Engineer: What is the target, and where on it does the antibody sit? The target sequence is: MQTSYSSKRVLIVDDNAQAADVASELLDLCGYQTAVAYGGQQGLQAAASFAPDVILLDLGMPGMDGFQLAAALRARPDFRDVALVAFSAWGDNFTRQRTRAAGFDQHLTKPASLDEIVDTIAAACHA

Analyst: It is a histidine kinase from Duganella, and this sequence may be only one domain of it. Histidine kinases are bacterial signalling proteins that pass on a phosphate group. The site combines helical residues, including Leu26, Leu29, Leu114 and Val118, with acidic ones, namely Glu25, Asp28, Asp115 and Asp119. Beside them lie a loop from Gln2 to Ser7 and a short stretch at Gly31 and Tyr32.

Engineer: The binder is an antibody Fv, with each chain numbered sequentially from its first residue. The starting heavy and light chains are: VH: DVKLVESGGGLVKPGGSLKLSCAASGFTFSDSAMSWVRQTPEKRLEWVAIILRSTSLKYYSDSVKGRFTISRDNAKNTLYLQMSSLKSEDTAMYYCTRDTRRPGSFKKFEYWGQGTSVTVSS VL: DIQMTQSPASLSASVGETVTITCRASGNVYGVLAWYQQKQGKSPQLLVYNANTLADGVPSRFSGSGSGTQYSLKINSLQPEDFGSYYCQHQHLPPRTFGGGTKLEIK

Analyst: One caution applies throughout: the structures are models, and the effects on binding are predictions scored from those models, not measurements.

Engineer: The first step is heavy Ile50Glu, in CDR-H2. Ile50 packs against target Leu29. How does the substitution alter the interaction between binder and target?

Analyst: The interaction is predicted to be strongly diminished, so the working design stays as it is. With Glu50, the model no longer settles on a trustworthy placement of the antibody. The likely reason is that a charged side chain is a poor partner for a greasy leucine.

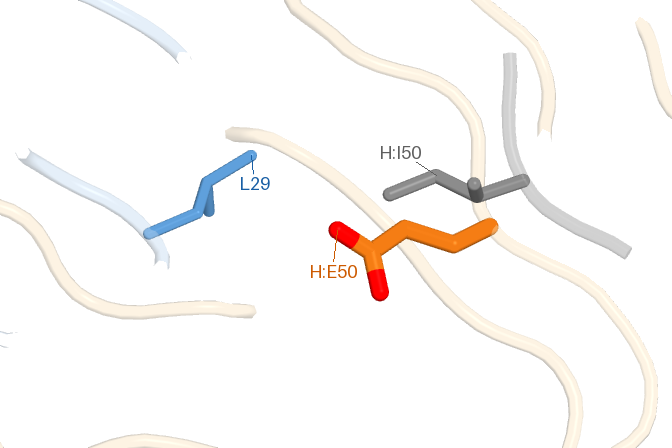
Close-up of heavy Ile50Glu, with the old side chain in gray, the new one in orange and target Leu29 in blue. Throughout, dashed lines are the polar contacts of just the one model drawn; the text follows the consensus of the predictions, so the two can differ.

Engineer: Next is light Tyr30His, in CDR-L1. Tyr30 only grazes target Tyr5 and Ala122. Is the His30 version a better binder than the working design?

Analyst: No, the two are predicted to be on par, and Tyr30 is kept. His30 still makes light contact with Tyr5 but not with Ala122. There was probably little contact here to lose.

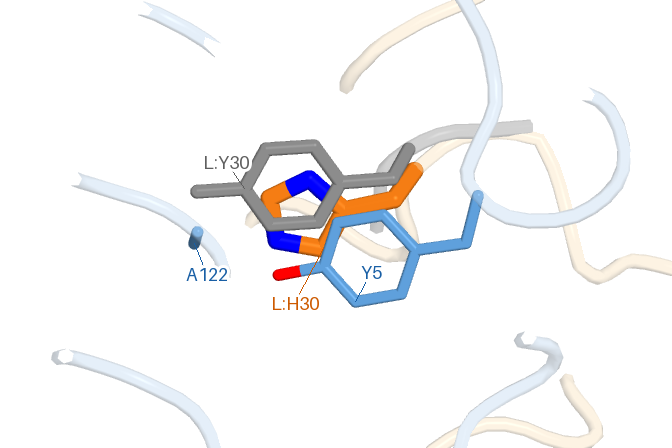
Close-up of light Tyr30His beside target Tyr5 and Ala122.

Engineer: The third step is heavy Tyr59Asn, in CDR-H2. Tyr59 packs against target Leu26 and Leu114. How would you rate it as a modification?

Analyst: Harmful, most likely, and by a large margin, so Tyr59 stays. The Asn59 version has no reliable predicted pose. Asparagine is smaller and more polar than tyrosine, and it probably cannot cover the two leucines as well.

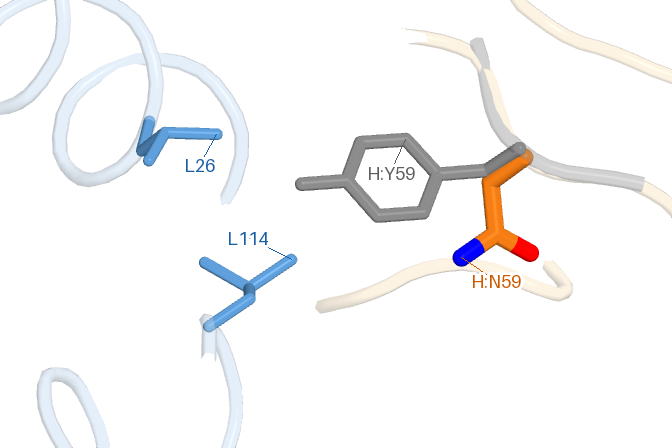
Close-up of heavy Tyr59Asn, with the variant laid onto the earlier design's pose, beside target Leu26 and Leu114.

Engineer: Back to light Tyr30, with its faint touches on target Tyr5 and Ala122. This time the substitution is Tyr30Met. What does it do to the interaction?

Analyst: It is predicted to leave the interaction essentially unaltered, and the working design does not change. Met30 forms a hydrogen bond to Tyr5, but through its backbone, not its side chain. As with histidine, the side chain at this position seems to matter little.

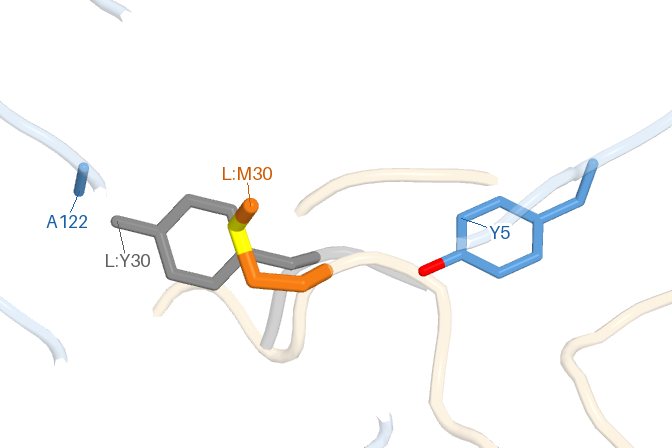
Close-up of light Tyr30Met beside target Tyr5 and Ala122.

Engineer: Now light His92Ala, in CDR-L3. The His92 side chain hydrogen-bonds to the backbone of target Cys30. Is the Ala92 version the better binder?

Analyst: No, it is predicted to be a far poorer binder, and His92 remains. The model finds no dependable pose for it. Alanine's side chain cannot form a hydrogen bond, which probably explains much of the loss.

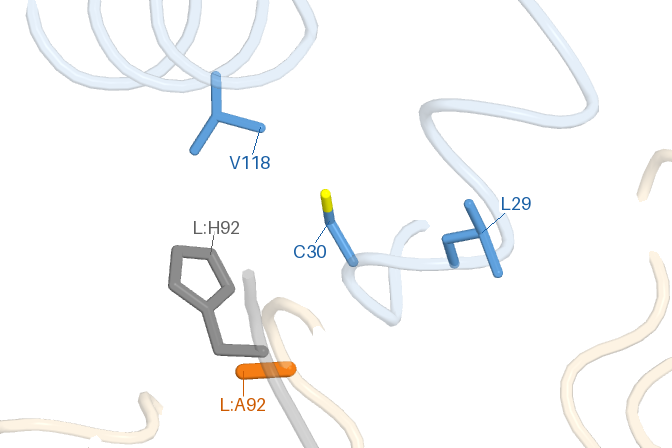
Close-up of light His92Ala beside target Leu29, Cys30 and Val118.

Engineer: The sixth step is heavy Phe106Asp, in CDR-H3. Phe106 has no lasting contact with the target. How does this one rate?

Analyst: Beneficial, most likely, so Asp106 enters the working design. Its own contacts are slight, just brushing target Ser7 and Gln33. Elsewhere, the light Asn52 side chain gains a hydrogen bond to the backbone of Thr3. A polar residue may suit these polar neighbours better than phenylalanine, but such faint contacts explain the gain only in part.

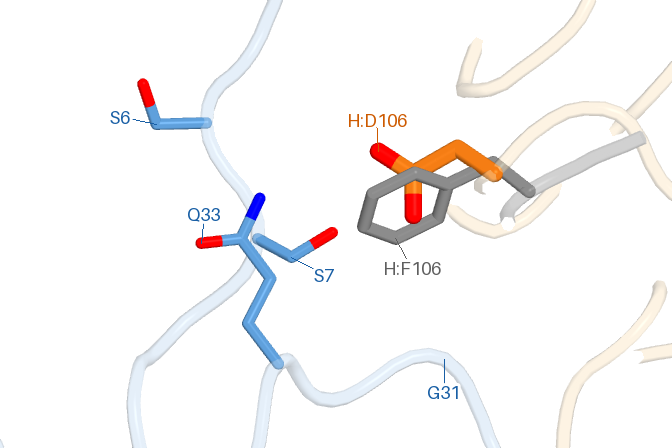
Close-up of heavy Phe106Asp beside target Ser6, Ser7, Gly31 and Gln33.

Engineer: With Asp106 in place, heavy Tyr59 packs against target Leu26, Leu29 and Leu114. The substitution is Tyr59Ser. How does it alter the interaction?

Analyst: It is predicted to diminish it severely, and Tyr59 is retained. Once again no credible pose emerges. Serine is small and polar, so it probably leaves the three leucines poorly covered.

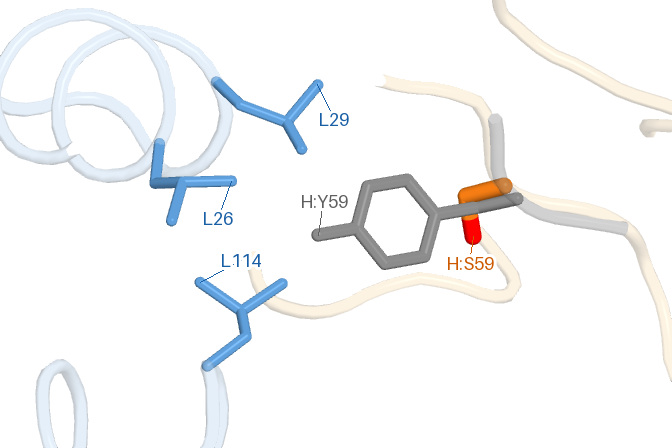
Close-up of heavy Tyr59Ser, with the variant laid onto the earlier design's pose, beside target Leu26, Leu29 and Leu114.

Engineer: Heavy Ile50 comes up again, now lightly touching target Leu29. Is the Ile50Arg version a better binder than the working design?

Analyst: No, it is predicted to be much poorer, and Ile50 stays. The model cannot place the Arg50 version with confidence. Glutamate and arginine carry opposite charges and both fail here, which suggests that charge of either sign is unwelcome beside Leu29.

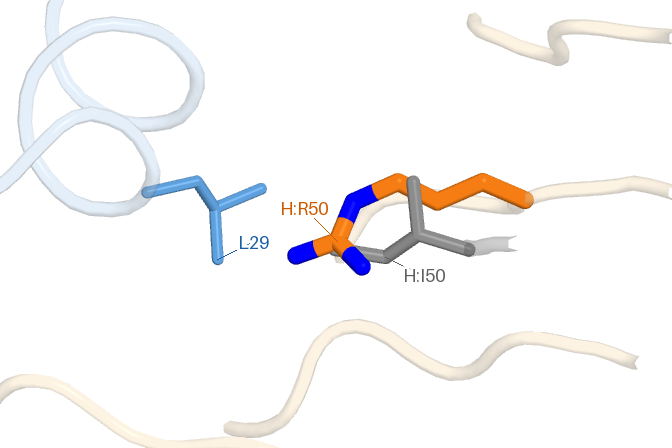
Close-up of heavy Ile50Arg beside target Leu29.

Engineer: Step nine is light Leu93Lys, in CDR-L3. Leu93 packs against target Cys30, Leu114 and Val118. What is your rating?

Analyst: Beneficial, most likely, and Lys93 joins the working design. It still packs on Leu114 and Val118, adds Asp115, and forms salt bridges with Asp115 and Asp119. The heavy Arg101 side chain also gains a hydrogen bond to the backbone of Tyr32, while light Asn52 loses its bond to Thr3. The likely advantage is a positive charge facing two negative ones.

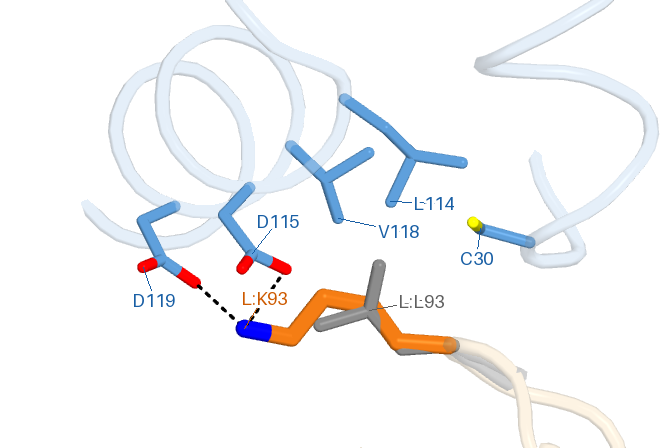
Close-up of light Leu93Lys beside target Cys30, Leu114, Asp115, Val118 and Asp119.

Engineer: Next is heavy Arg53Gly, in CDR-H2. Arg53 packs on target Glu25, forms a salt bridge with it, and also holds it through a backbone hydrogen bond. What happens to the interaction?

Analyst: It is predicted to be diminished, so Arg53 stays. Gly53 keeps only the backbone hydrogen bond. Heavy Thr55 and Leu57 pick up packing on Glu25 and Leu26, and heavy Asp106 gains a hydrogen bond to the backbone of Ser7. Against that, light His92 loses its contacts with Cys30 and Tyr32, and light Lys93 its packing on Leu114. The missing positive charge opposite Glu25 is a likely cause.

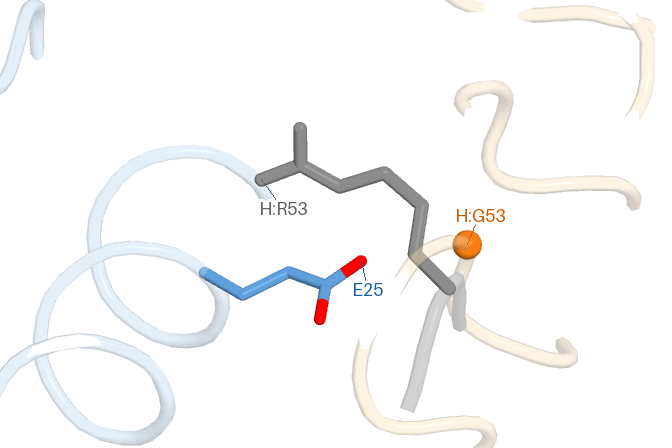
Close-up of heavy Arg53Gly beside target Glu25.

Engineer: Step eleven pairs heavy Tyr59Gln with light Asn50Ile, in CDR-L2. Tyr59 packs on target Leu26, Leu29 and Leu114, while Asn50 hydrogen-bonds to Ser7. Does the pair make a better binder?

Analyst: No, it is predicted to be a far poorer one, and neither change is kept. Gln59 just reaches Leu114, and Ile50 skims Tyr5 and Ser6. Heavy Arg102 gains contacts with Ser24 and Asp28, and heavy Thr100 packs on Asp28, but heavy Arg101 loses its bond to Tyr32. Lost aromatic cover on the leucines probably contributes, though this step cannot divide the blame between the two substitutions.

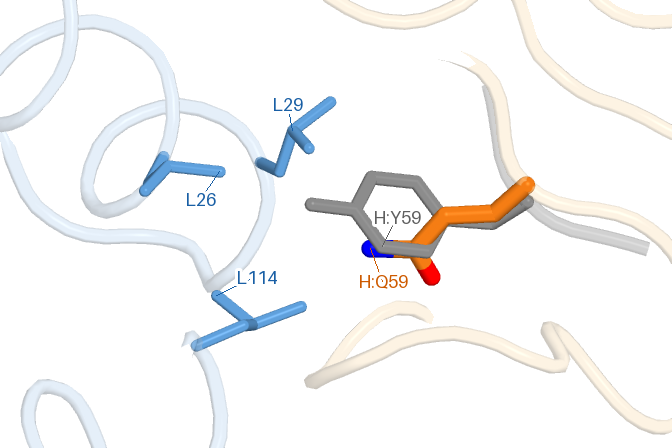
Close-up of heavy Tyr59Gln beside target Leu26, Leu29 and Leu114.

Engineer: Then light Asn50Asp, on its own. Asn50 still has its hydrogen bond to target Ser7. How would you rate this one?

Analyst: Harmful, most likely, so Asn50 stays. Asp50 has no stable contact with the target, and heavy Arg101 again loses its bond to the Tyr32 backbone. The two side chains are similar in size, so the added negative charge is the probable problem.

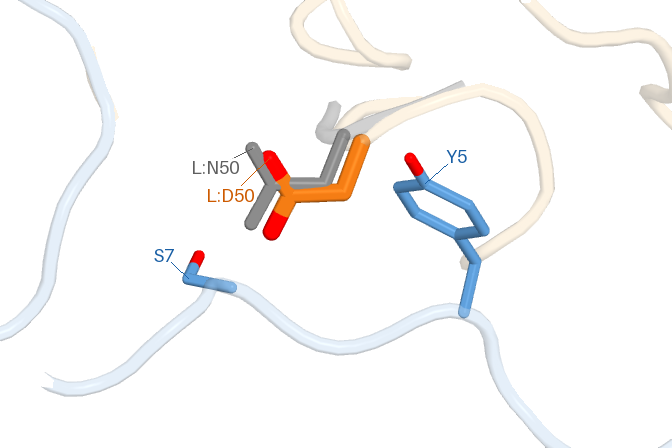
Close-up of light Asn50Asp beside target Tyr5 and Ser7.

Engineer: Light His92 returns as His92Leu. The histidine hydrogen-bonds to the backbone of target Cys30 and packs on Tyr32. How does leucine alter the interaction?

Analyst: The interaction is predicted to be greatly diminished, and His92 is kept. Leu92 has only a glancing contact with Cys30. Heavy Ile50 and Thr100 gain packing around Leu29, but heavy Ser54 loses a hydrogen bond to Glu25, heavy Arg101 its bond to Tyr32, and light Val32 its packing on Gly31. Leucine is bulkier than alanine yet also fails, which points to the lost hydrogen bond more than to lost size.

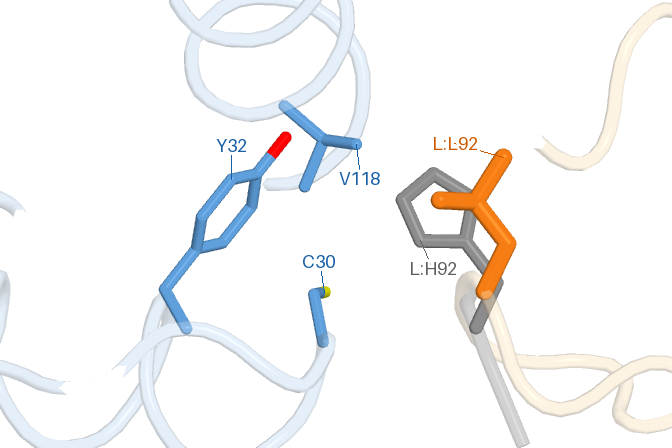
Close-up of light His92Leu beside target Cys30, Tyr32 and Val118.

Engineer: Now heavy Asp106Glu. Asp106 lightly touches target Ser7 and Gln33. Is the Glu106 version a better binder than the working design?

Analyst: No, they are predicted to be on par, and Asp106 stays. Glu106 packs on Gln33, and heavy Leu57 gains packing on Leu26, while heavy Arg101 loses its bond to Tyr32. Both residues are acidic, which may be why the exchange makes so little difference.

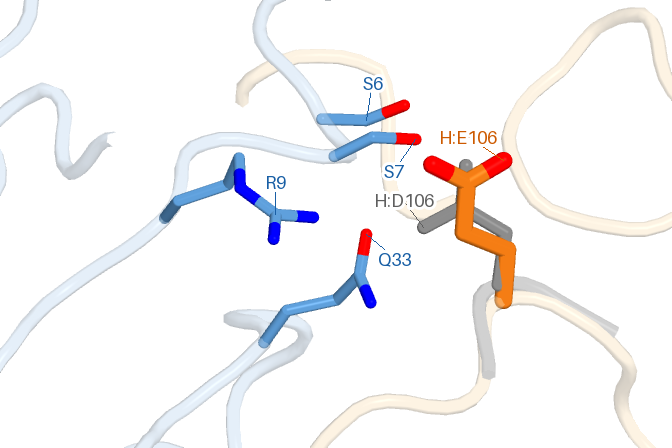
Close-up of heavy Asp106Glu beside target Ser6, Ser7, Arg9 and Gln33.

Engineer: Heavy Arg101Ser is next, in CDR-H3. Arg101 forms a salt bridge with target Asp28, packs on Gly31 and hydrogen-bonds to the backbone of Tyr32. Your rating?

Analyst: Neutral, most likely, so the working design keeps Arg101. Ser101 makes no lasting contact. Heavy Thr100 now packs on Asp28 and Leu29, and light Asn52 on Ser4, though heavy Tyr59 loses its packing on Leu29. The new contacts may compensate, but they do not clearly explain why losing a salt bridge costs so little.

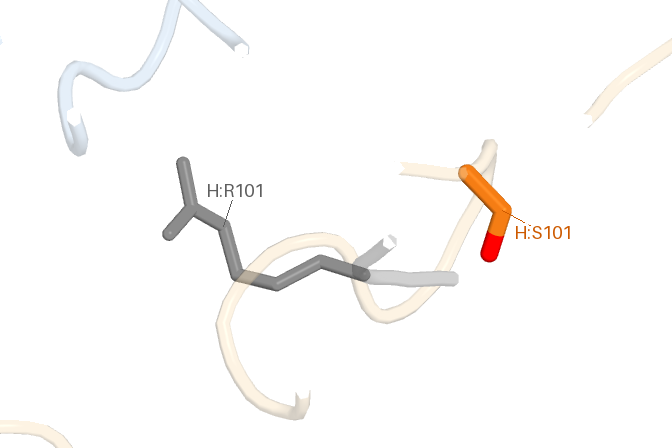
Close-up of heavy Arg101Ser, with the old binder laid onto the new pose and no target residue close enough to be drawn.

Engineer: Step sixteen joins heavy Ala33Trp, in CDR-H1, with heavy Ser54Thr, in CDR-H2. Ala33 has no steady contact, while Ser54 hydrogen-bonds to target Glu25 through both backbone and side chain. What is the effect on the interaction?

Analyst: It is predicted to be enhanced, and both substitutions enter the working design. Trp33 hydrogen-bonds to Glu25 and packs on Glu25, Asp28 and Leu29. Thr54 keeps both of serine's hydrogen bonds. Heavy Leu57 also packs on Leu26, and heavy Arg101 bonds to the backbone of Asp28. The large aromatic surface of Trp33 is a plausible source of the gain, but the two changes were never tried apart.

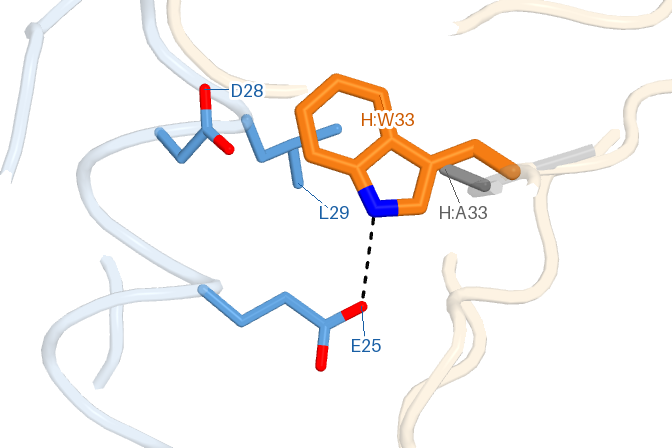
Close-up of heavy Ala33Trp beside target Glu25, Asp28 and Leu29.

Engineer: The last step is light Arg96Ser, in CDR-L3. The Arg96 side chain hydrogen-bonds to the backbone of target Leu29. Is serine better there?

Analyst: No, it is predicted to give a far poorer binder, and Arg96 stays. Ser96 has no steady contact. Heavy Arg53 and Arg101 also lose their salt bridges with Asp28, and Arg101 its bond to that residue's backbone. Serine is polar too, but probably too short to replace arginine.

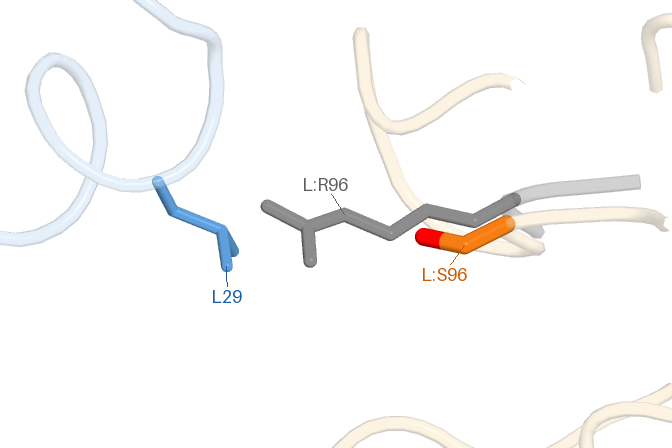
Close-up of light Arg96Ser beside target Leu29.

Engineer: So which design is the overall best?

Analyst: The one carrying heavy Ala33Trp, Ser54Thr and Phe106Asp with light Leu93Lys. It is predicted to bind far better than the starting design, and its modelled interface is confident. Its heavy and light chains are: VH: DVKLVESGGGLVKPGGSLKLSCAASGFTFSDSWMSWVRQTPEKRLEWVAIILRTTSLKYYSDSVKGRFTISRDNAKNTLYLQMSSLKSEDTAMYYCTRDTRRPGSDKKFEYWGQGTSVTVSS VL: DIQMTQSPASLSASVGETVTITCRASGNVYGVLAWYQQKQGKSPQLLVYNANTLADGVPSRFSGSGSGTQYSLKINSLQPEDFGSYYCQHQHKPPRTFGGGTKLEIK

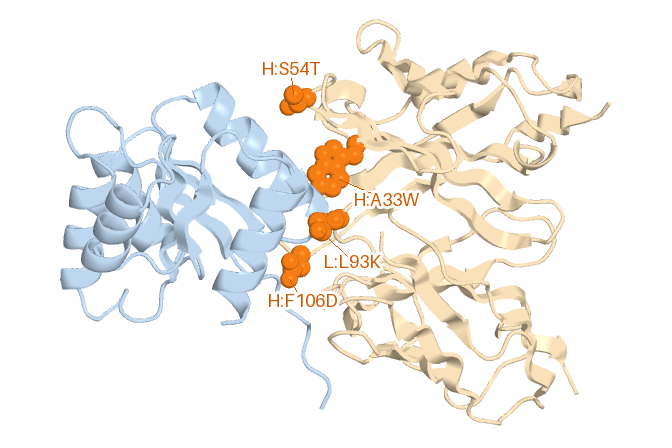
The whole final complex, with the target in pale blue, the binder in pale orange and the side chains that differ from the start as orange spheres.

Engineer: What does this target want from a binder?

Analyst: The predictions favor greasy cover over the leucines. Heavy 59 wants a large aromatic: tyrosine packs on Leu26, Leu29 and Leu114, while asparagine and serine each fail, as does glutamine alongside a second change. Heavy 50 should stay uncharged, since both glutamate and arginine are heavily penalized.

Around that patch, charge should be matched. Lysine at light 93 suits Asp115 and Asp119, and arginine at heavy 53 suits Glu25. An acidic residue does well at heavy 106, near Ser7 and Gln33, whether aspartate or glutamate. Tryptophan at heavy 33 looks promising over Glu25, Asp28 and Leu29, although its share of the gain cannot be separated from that of threonine at heavy 54.

Some side chains hold the target's backbone and are best left alone: histidine at light 92, which reaches Cys30, and arginine at light 96, which reaches Leu29. At light 50, asparagine is favored over aspartate. Light 30 is more forgiving, with tyrosine, histidine and methionine about equal, and heavy 101 accepts serine in place of arginine. The things to avoid are charge against Leu29, small or polar replacements for Tyr59, and any change that removes the hydrogen bonds from light 92 and 96.